# A Two-Helix Minibinder on Eubacterial FliJ: A Case Study in Recognition

The target is the flagellar FliJ protein from Eubacteriales.

Target sequence: MKSYKFKMDKVLEYRENVEKVKVEDFAKITHKLRTEEEHLKDLQETLEEKKKVKQEDLYGMKMGFLYREKLKAEVDRQVSKVKEISVKAEAAQHVLIEARKDRKIMEMLKEKDREKYRLDLLNTEQKELDDLSVMRFIK

Starting design, a 66-residue minibinder: LLRQLREILRILEQMKRDLERDMRRARRNGGMSRRRRRIDEEMLRDLEREIKRTRKEIREAERAAR

Modelled complex:
């Protein structure tokens, strides 16, 4: 009985620690995702501002076009990077959800084990009270 | 990791065997209250699910080590 309870707490502690690590992992990838999303937003805003620049000579128009094409390529690369990190963030979220479920199941198992012990204790106490009541009646 | 997971599995499997033994003993000794039987059945399902999850984790850890 005493050893059983100790071993259950060891399993619960393990699941709590795994969940904690996965929370930290998810937080790190989410932070990286937000950083790369901010970079993408900055690139998009720069591109939109450069589209508004009007140039009157042919050399200026050619240089402006080449620069905007360079920015478009950079935006495309950043979009791909954000998508890649977003997939990793979704995977990390799934892993966290599974770790949380595992911890919750062990908590429910511990709670059910405690309820079972409480019921056994109550049955023992009721039997002792019933035995005492019989003794009073006989006396 | 893998050592720790195997120890967790051993603990869970022992808990399941102990629970099954207690359930068999209770049936022989005159039955169980409906509430006590429900608790035992729910615990058994929870243990089986956790054992399955832990075995999956062990298989994944073994693949990562190869």
């Amino acid at each position: 009985m005493k050893s059983y309870k100790f071993k259950m707490d060891k399993v619960l502690e393990y699941r709590e620690n795994v969940e904690k690590v996965k929370v930290e992992d998810f937080a790190k990838i989410t932070h990286k995702l937000r950083t790369e999303e901010e970079h993408l937003k900055d690139l998009q805003e720069t591109l939109e501002e450069k589209k508004k620049v009007k140039q009157e000579d042919l050399y200026g128009m050619k240089m402006g076009f080449l620069y905007r094409e360079k920015l478009k390529a950079e935006v495309d690369r950043q979009v791909s990077k954000v998508k890649e990190i977003s997939v990793k963030a979704e995977a990390a979220q799934h892993v966290l959800i599974e770790a949380r479920k595992d911890r919750k199941i062990m908590e429910m198992l511990k709670e059910k084990d405690r309820e079972k012990y409480r019921l056994d204790l109550l049955n023992t106490e009721q039997k002792e009270l019933d035995d005492l009541s019989v003794m009073r009646f006989i006396k | 990791l893998l050592r720790q997971l195997r120890e967790i599995l051993r603990i869970l499997e022992q808990m399941k065997r102990d629970l099954e033994r207690d359930m068999r003993r209770a049936r022989r000794n005159g039955g169980m209250s409906r509430r006590r039987r429900r608790i035992d059945e729910e615990m058994l399902r929870d243990l089986e699910r956790e054992i399955k999850r832990t075995r999956k984790e062990i298989r994944e850890a073994e693949r990562a080590a190869r």

Every structure and every outcome described here was computed, not measured; none of these effects has been tested at the bench.

## 1. Ile11 to Gly

This mutation sat in helix 1 of the binder. It gave a poorer predicted binder, and the working design stayed as it was. Ile11 had rested against the target's Lys7 and Val11, whereas Gly11, with no side chain, made only a marginal contact with the target's Met8. Binder residue Leu12 picked up Met8, but other contacts disappeared: the salt bridge from binder Glu7 to target Lys10, Met15 against target Tyr4, and Asp46 against target Ile105. The likely reason is the loss of apolar surface at position 11.

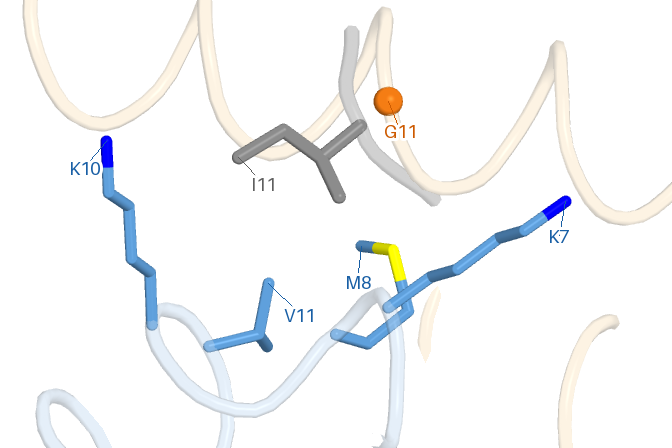
Ile11 to Gly, with the old side chain in gray, the new residue in orange and the target's Lys7, Met8, Lys10 and Val11 in blue. Each close-up shows one of several predicted models, with close polar atoms joined by dashes; some don't hold up in repeat predictions, and the text doesn't count them.

## 2. Ile11 to Lys with Glu50 to Trp

Two mutations were made together, one in each helix of the binder. Predicted affinity decreased sharply, so neither was kept. Ile11 had covered the target's Lys7 and Val11. Glu50, in helix 2, had formed a salt bridge with the target's Arg15 and touched Asp102, Ile105 and Met106, with its negative charge uncomfortably close to that of Asp102. Neither replacement could be placed reliably in the model, so no new contacts can be described. Lys11 would bring a positive charge towards Lys7 and Lys10 of the target, which may have contributed, but the pair cannot be separated here.

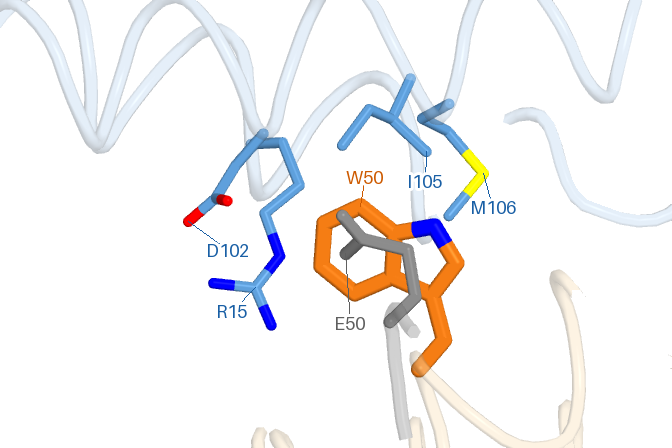
Glu50 to Trp, shown with the target's Arg15, Asp102, Ile105 and Met106.

## 3. Ala26 to Gly

Ala26 lies in helix 1 of the binder. Changing it to Gly was predicted to be neutral, and the working design was retained. Neither the alanine nor the glycine had a steady contact with the target. The change removes only a methyl group, away from the interface, which probably explains the small effect.

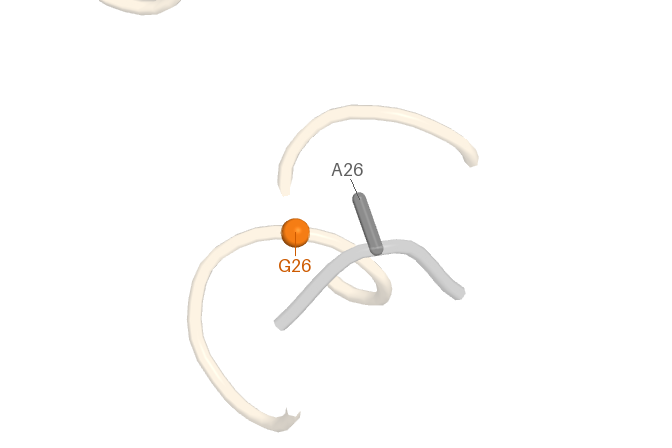
Ala26 to Gly, a position with no target residue close enough to be drawn.

## 4. Glu50 to Arg

Here helix 2 of the binder was changed at position 50 alone. The mutation was predicted to impair binding severely, and it was dropped. Glu50 had paired with the target's Arg15 while also touching Asp102, Ile105 and Met106. Arg50 had no dependable position in the model. Reversing the charge replaces an attraction to Arg15 with a repulsion, a plausible cause of the loss, even though Asp102 nearby could in principle have welcomed a positive charge.

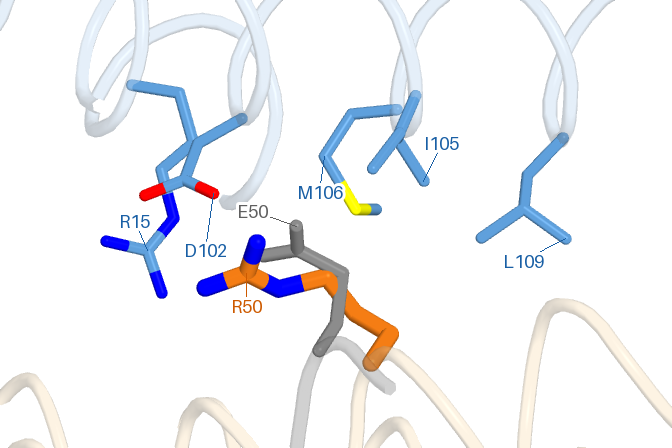
Glu50 to Arg, shown with the target's Arg15, Asp102, Ile105, Met106 and Leu109.

## 5. Ile11 to Arg

This single mutation returned to position 11 in helix 1 of the binder. The result was a far poorer predicted binder, and Ile11 stayed. The isoleucine's contacts with the target's Lys7 and Val11 were not replaced by any that could be modelled with confidence. Arginine is long and positively charged, and the neighboring Lys7 and Lys10 of the target carry the same charge, so repulsion is a reasonable inference.

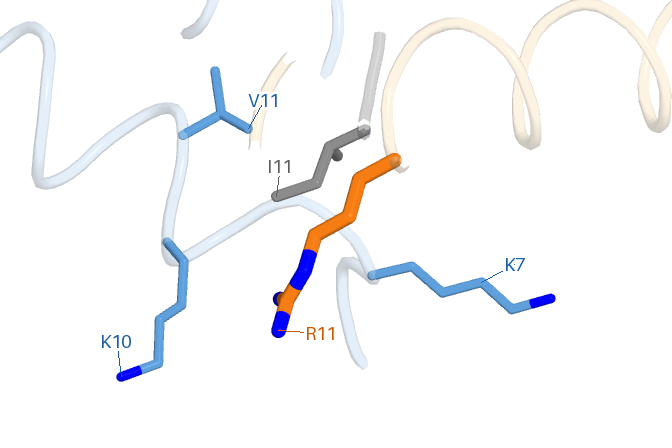
Ile11 to Arg, shown with the target's Lys7, Lys10 and Val11.

## 6. Ile8 to Val with Arg35 to Ala

One mutation fell in each helix of the binder. Together they were predicted to be deleterious, and the working design did not change. Val8 kept the contacts Ile8 had made with the target's Val11 and Tyr14. The larger alteration was at position 35, where Arg35 had formed a salt bridge with the target's Glu115 and lain against Leu119; Ala35 kept only a slight contact with Leu119. The contacts therefore point towards the arginine's loss of charge and reach, though this step alone does not prove it.

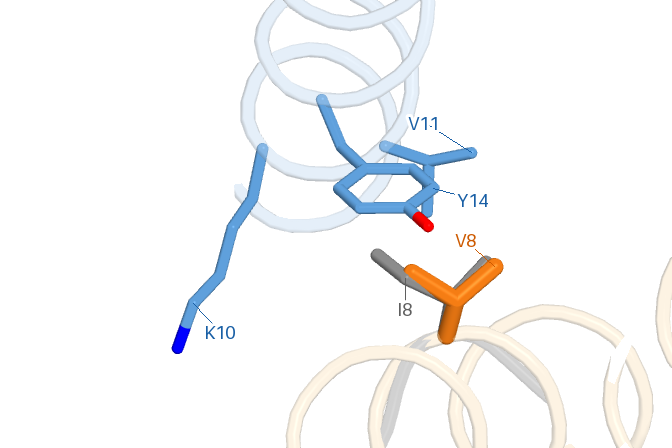
Ile8 to Val, shown with the target's Lys10, Val11 and Tyr14.

## 7. Met15 to Tyr with Asp40 to Ser

These mutations changed helix 1 and helix 2 of the binder, respectively. The pair gave a better predicted binder and became the new working design. Met15 had touched the target's Tyr4 and Met8; Tyr15 lay against Lys7 and Met8 and added a hydrogen bond to Asp113. Asp40 gave up its salt bridge with the target's Lys116, leaving Ser40 with only a faint contact there.

Around them, binder Ile11 exchanged Lys7 for Met8 and Lys10, and Leu19 gained Lys116, while Asp46 and Glu50 each lost Ile105. Tyrosine's combination of an aromatic ring and a polar hydroxyl may suit this mixed surface, but the gain belongs to the pair.

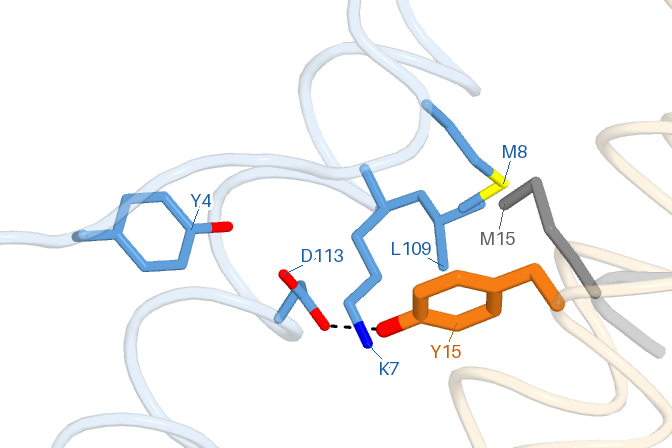
Met15 to Tyr, shown with the target's Tyr4, Lys7, Met8, Leu109 and Asp113.

## 8. Leu47 to Phe with Glu50 to His

Both mutations were in helix 2 of the binder. Predicted affinity decreased, and the working design, now carrying Tyr15 and Ser40, was left alone. Phe47 touched the same target residues as Leu47, Met8 and Leu109. His50 made hydrogen bonds to the backbone of the target's Asp102 and Met106 and lay against both, but the salt bridge from Glu50 to Arg15 was gone. Elsewhere, binder Ile11 lost Lys10 and Leu12 lost Val11. Losing the charge pair with Arg15 may have mattered, yet the two mutations were not tested separately.

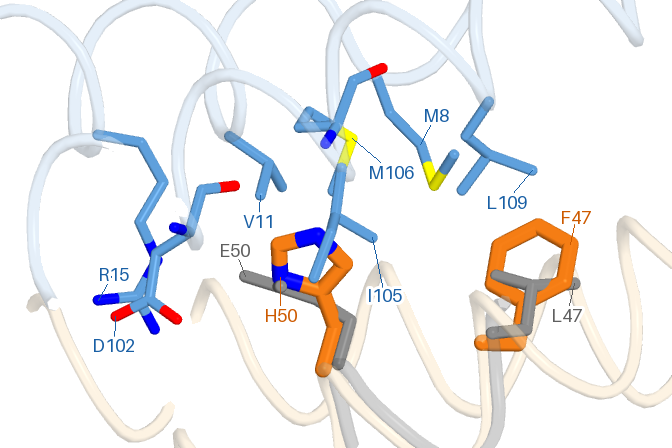
Leu47 to Phe and Glu50 to His, shown with the target's Met8, Val11, Arg15, Asp102, Ile105, Met106 and Leu109.

## 9. Leu5 to Ala with Ile8 to Val

Two apolar residues of the binder's helix 1 were shortened. Binding was predicted to be essentially unchanged, and the mutations were not carried forward. Ala5 still touched the target's Tyr14, as Leu5 had, and Val8 still met Val11 and Tyr14. New contacts appeared in the rest of the binder: Asp46 with Ile105, Arg49 in a salt bridge with Asp102, and Glu57 in a hydrogen bond with Tyr14. The smaller side chains were apparently still large enough to keep the apolar contacts.

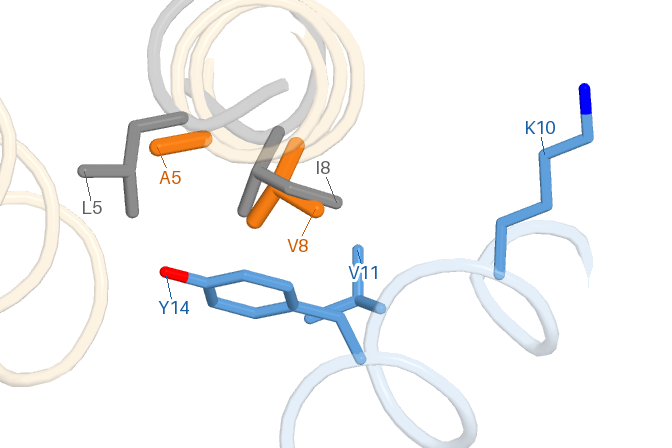
Leu5 to Ala and Ile8 to Val, shown with the target's Lys10, Val11 and Tyr14.

## 10. Arg36 to Gln

Position 36 is in helix 2 of the binder. The mutation was predicted to be neutral, so the arginine remained. Arg36 had formed a salt bridge with the target's Asp120 and touched Lys116 and Leu119, with Lys116 close enough to repel it. Gln36 kept only Leu119. An uncharged side chain gives up the attraction and the repulsion together, which may be why the balance hardly moved.

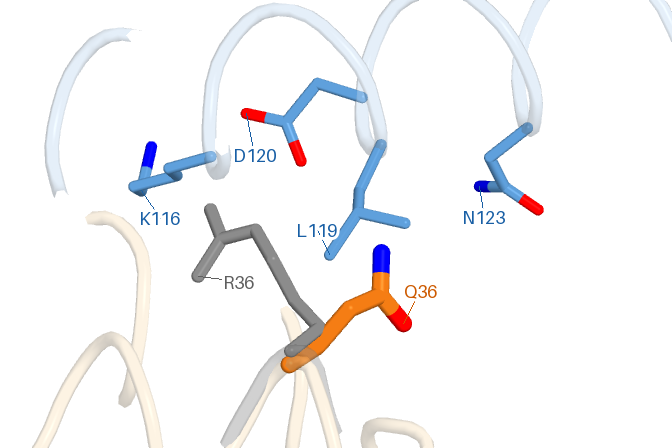
Arg36 to Gln, shown with the target's Lys116, Leu119, Asp120 and Asn123.

## 11. Ile11 to Trp with Leu19 to Trp

Both mutations placed a tryptophan in helix 1 of the binder. The double mutant was a much poorer predicted binder and was set aside. Trp11 kept the target's Met8 and Lys10 but lost Val11, while Trp19 kept Lys116 and added Asp113. Binder Asp46 gained Leu109, but Glu7 lost its salt bridge with Lys10, Leu12 lost Val11 and Leu47 lost Met8. The bulk of tryptophan may have disturbed the surrounding packing; which of the two was responsible is unresolved.

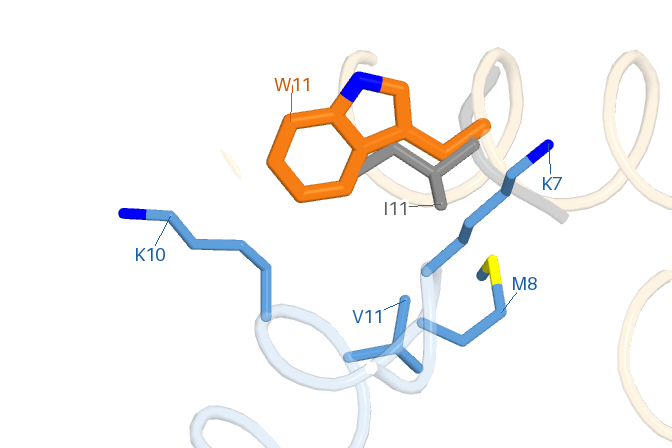
Ile11 to Trp, shown with the target's Lys7, Met8, Lys10 and Val11.

## 12. Asp46 to Met

This mutation exchanged an acid for an apolar residue in helix 2 of the binder. It was predicted to make little difference, and Asp46 was kept. The aspartate had held a salt bridge with the target's Lys112. Met46 instead touched Ile105, Met108, Leu109 and Lys112, and binder Arg49 gained a salt bridge with Asp102. Wider apolar contact seems to have offset the lost charge pair without surpassing it.

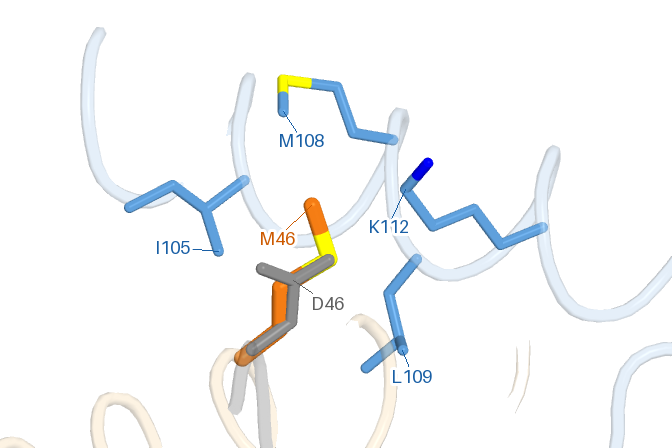
Asp46 to Met, shown with the target's Ile105, Met108, Leu109 and Lys112.

## 13. Gln4 to Val with Glu7 to Lys

Both mutations were in helix 1 of the binder. The predicted outcome was about level with the working design, which stood. Val4 touched the target's Tyr14 just as Gln4 had. Glu7 had formed a salt bridge with the target's Lys10, and Lys7 of the binder put a like charge beside it instead; binder Ile11 also lost Lys10. That reversal would be expected to cost something, and the contacts do not explain why the overall prediction barely shifted.

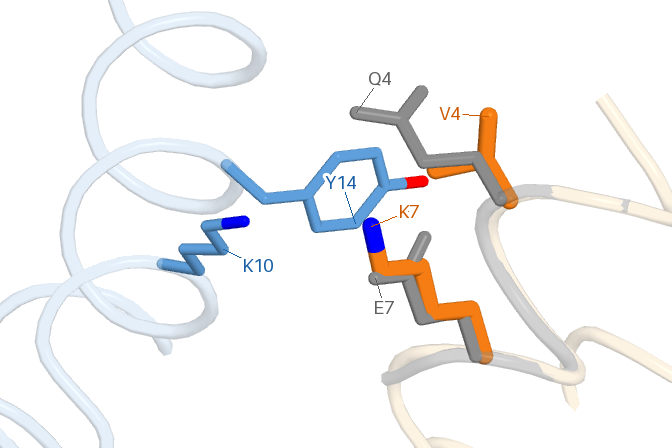
Gln4 to Val and Glu7 to Lys, shown with the target's Lys10 and Tyr14.

## 14. Leu12 to Phe with Arg36 to Lys

One mutation enlarged an apolar residue in helix 1 of the binder, and the other swapped one basic residue for another in helix 2. Predicted binding was nearly the same, and neither was adopted. Phe12 added the target's Met8 and Met106 to the Val11 contact of Leu12. Lys36 kept the salt bridge with Asp120 and the contact with Lys116 but lost Leu119. Binder Asp46 gained Leu109 and Glu50 gained Ile105, whereas Leu5 lost Tyr14 and Leu47 lost Leu109. These gains and losses may roughly cancel.

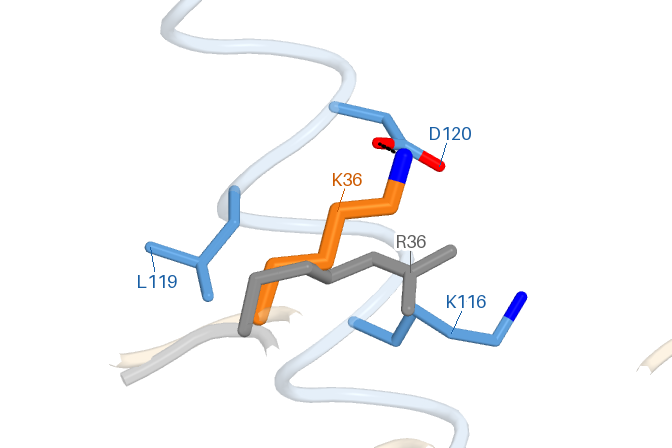
Arg36 to Lys, shown with the target's Lys116, Leu119 and Asp120.

## 15. Ile8 to Leu with Tyr15 to Phe

Both mutations lay in helix 1 of the binder. They were predicted to be neutral together, and the working design kept Ile8 and Tyr15. Leu8 retained the target's Val11 and Tyr14 and added Lys10. Phe15 still lay against Lys7, Met8 and Asp113, but without a hydroxyl it could not keep the hydrogen bond to Asp113. Binder Ile11 lost Val11, while Asp46 gained Leu109 and Glu50 gained Val11. The aromatic ring may therefore matter more than the hydroxyl, unless Leu8 masked a cost.

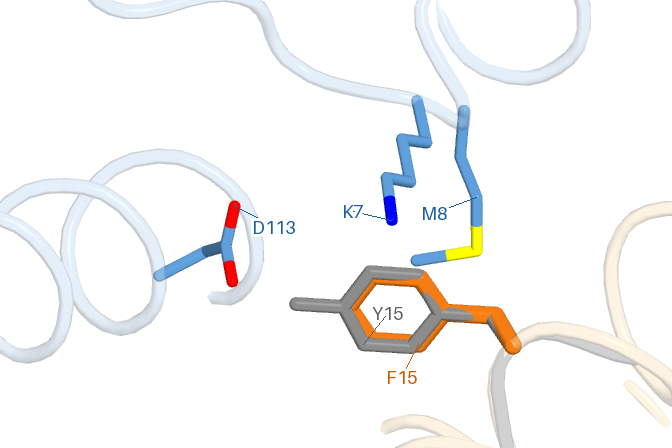
Tyr15 to Phe, shown with the target's Lys7, Met8 and Asp113.

## 16. Glu50 to Met

Position 50 in the binder's helix 2 was again changed by itself. The mutation was predicted to improve binding, and Met50 entered the working design. Glu50 had paired with the target's Arg15 and touched Met106, with Asp102 close by as a like charge. Met50 lay against Arg15, Asp102, Ile105 and Met106. The salt bridge between binder Glu7 and target Lys10 was also lost. An uncharged, apolar side chain probably suits Ile105 and Met106 while removing the repulsion from Asp102.

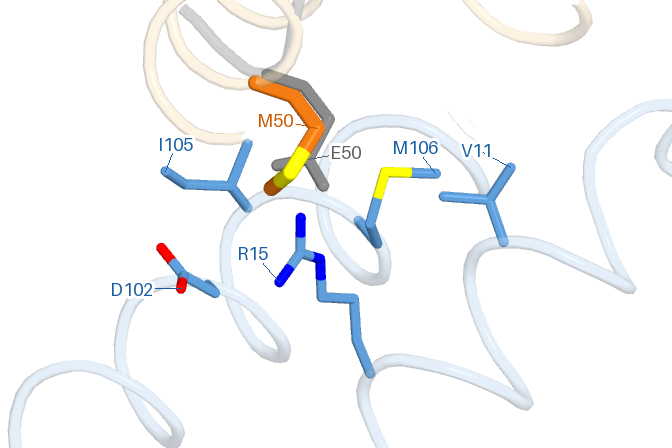
Glu50 to Met, shown with the target's Val11, Arg15, Asp102, Ile105 and Met106.

## The final design

The best design overall carries Met15 to Tyr, Asp40 to Ser and Glu50 to Met, and is a better predicted binder than the starting design.

Final design: LLRQLREILRILEQYKRDLERDMRRARRNGGMSRRRRRISEEMLRDLERMIKRTRKEIREAERAAR

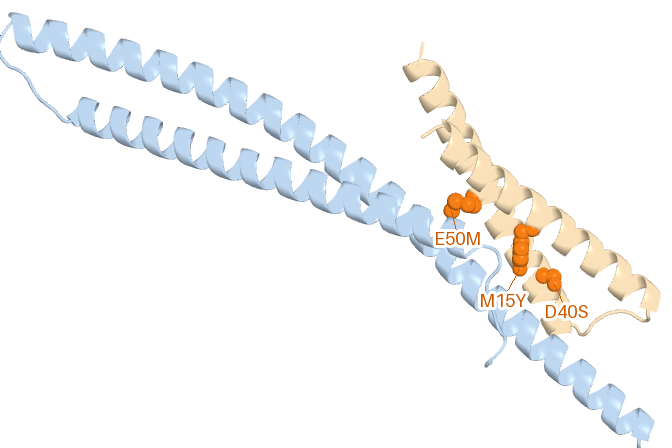
The whole final complex, with the target in pale blue, the binder in pale orange and the side chains that differ from the start as orange spheres.

## What this target wants from a binder

The predictions favor an apolar core with charged residues around it. In helix 1 of the binder, position 11 is the most demanding: isoleucine suits the surface formed by the target's Met8, Lys10 and Val11. Glycine was too little and arginine far worse, each tested alone; lysine and tryptophan also fared badly, but in pairs. Position 8 needs only a medium-sized apolar residue, since valine and leucine appeared in neutral pairs. Position 15 seems to favor an aromatic side chain, although its gain arrived together with Ser40.

In helix 2, position 50 favors methionine against the target's Ile105 and Met106. Arginine there is strongly disfavored, and histidine and tryptophan appeared only in pairs that did worse. Arg35 is probably worth keeping for the target's Glu115 and Leu119, because its loss came in a poorer pair whose other member, Ile8 to Val, was later part of a neutral one.

Other positions look more forgiving. Position 36 tolerated glutamine, and position 46 accepted either a charge pair with the target's Lys112 or apolar contact. Met43, Arg53, Thr54 and Glu57 also contact the target in the final model, but they were never varied, so their importance is unknown.

What the predictions advise against is positive charge at position 11, near the target's Lys7 and Lys10, or at position 50, near its Arg15. They also suggest caution with tryptophan in the helix 1 core, and with assuming that every salt bridge is worth its place: the best predicted design gave up several.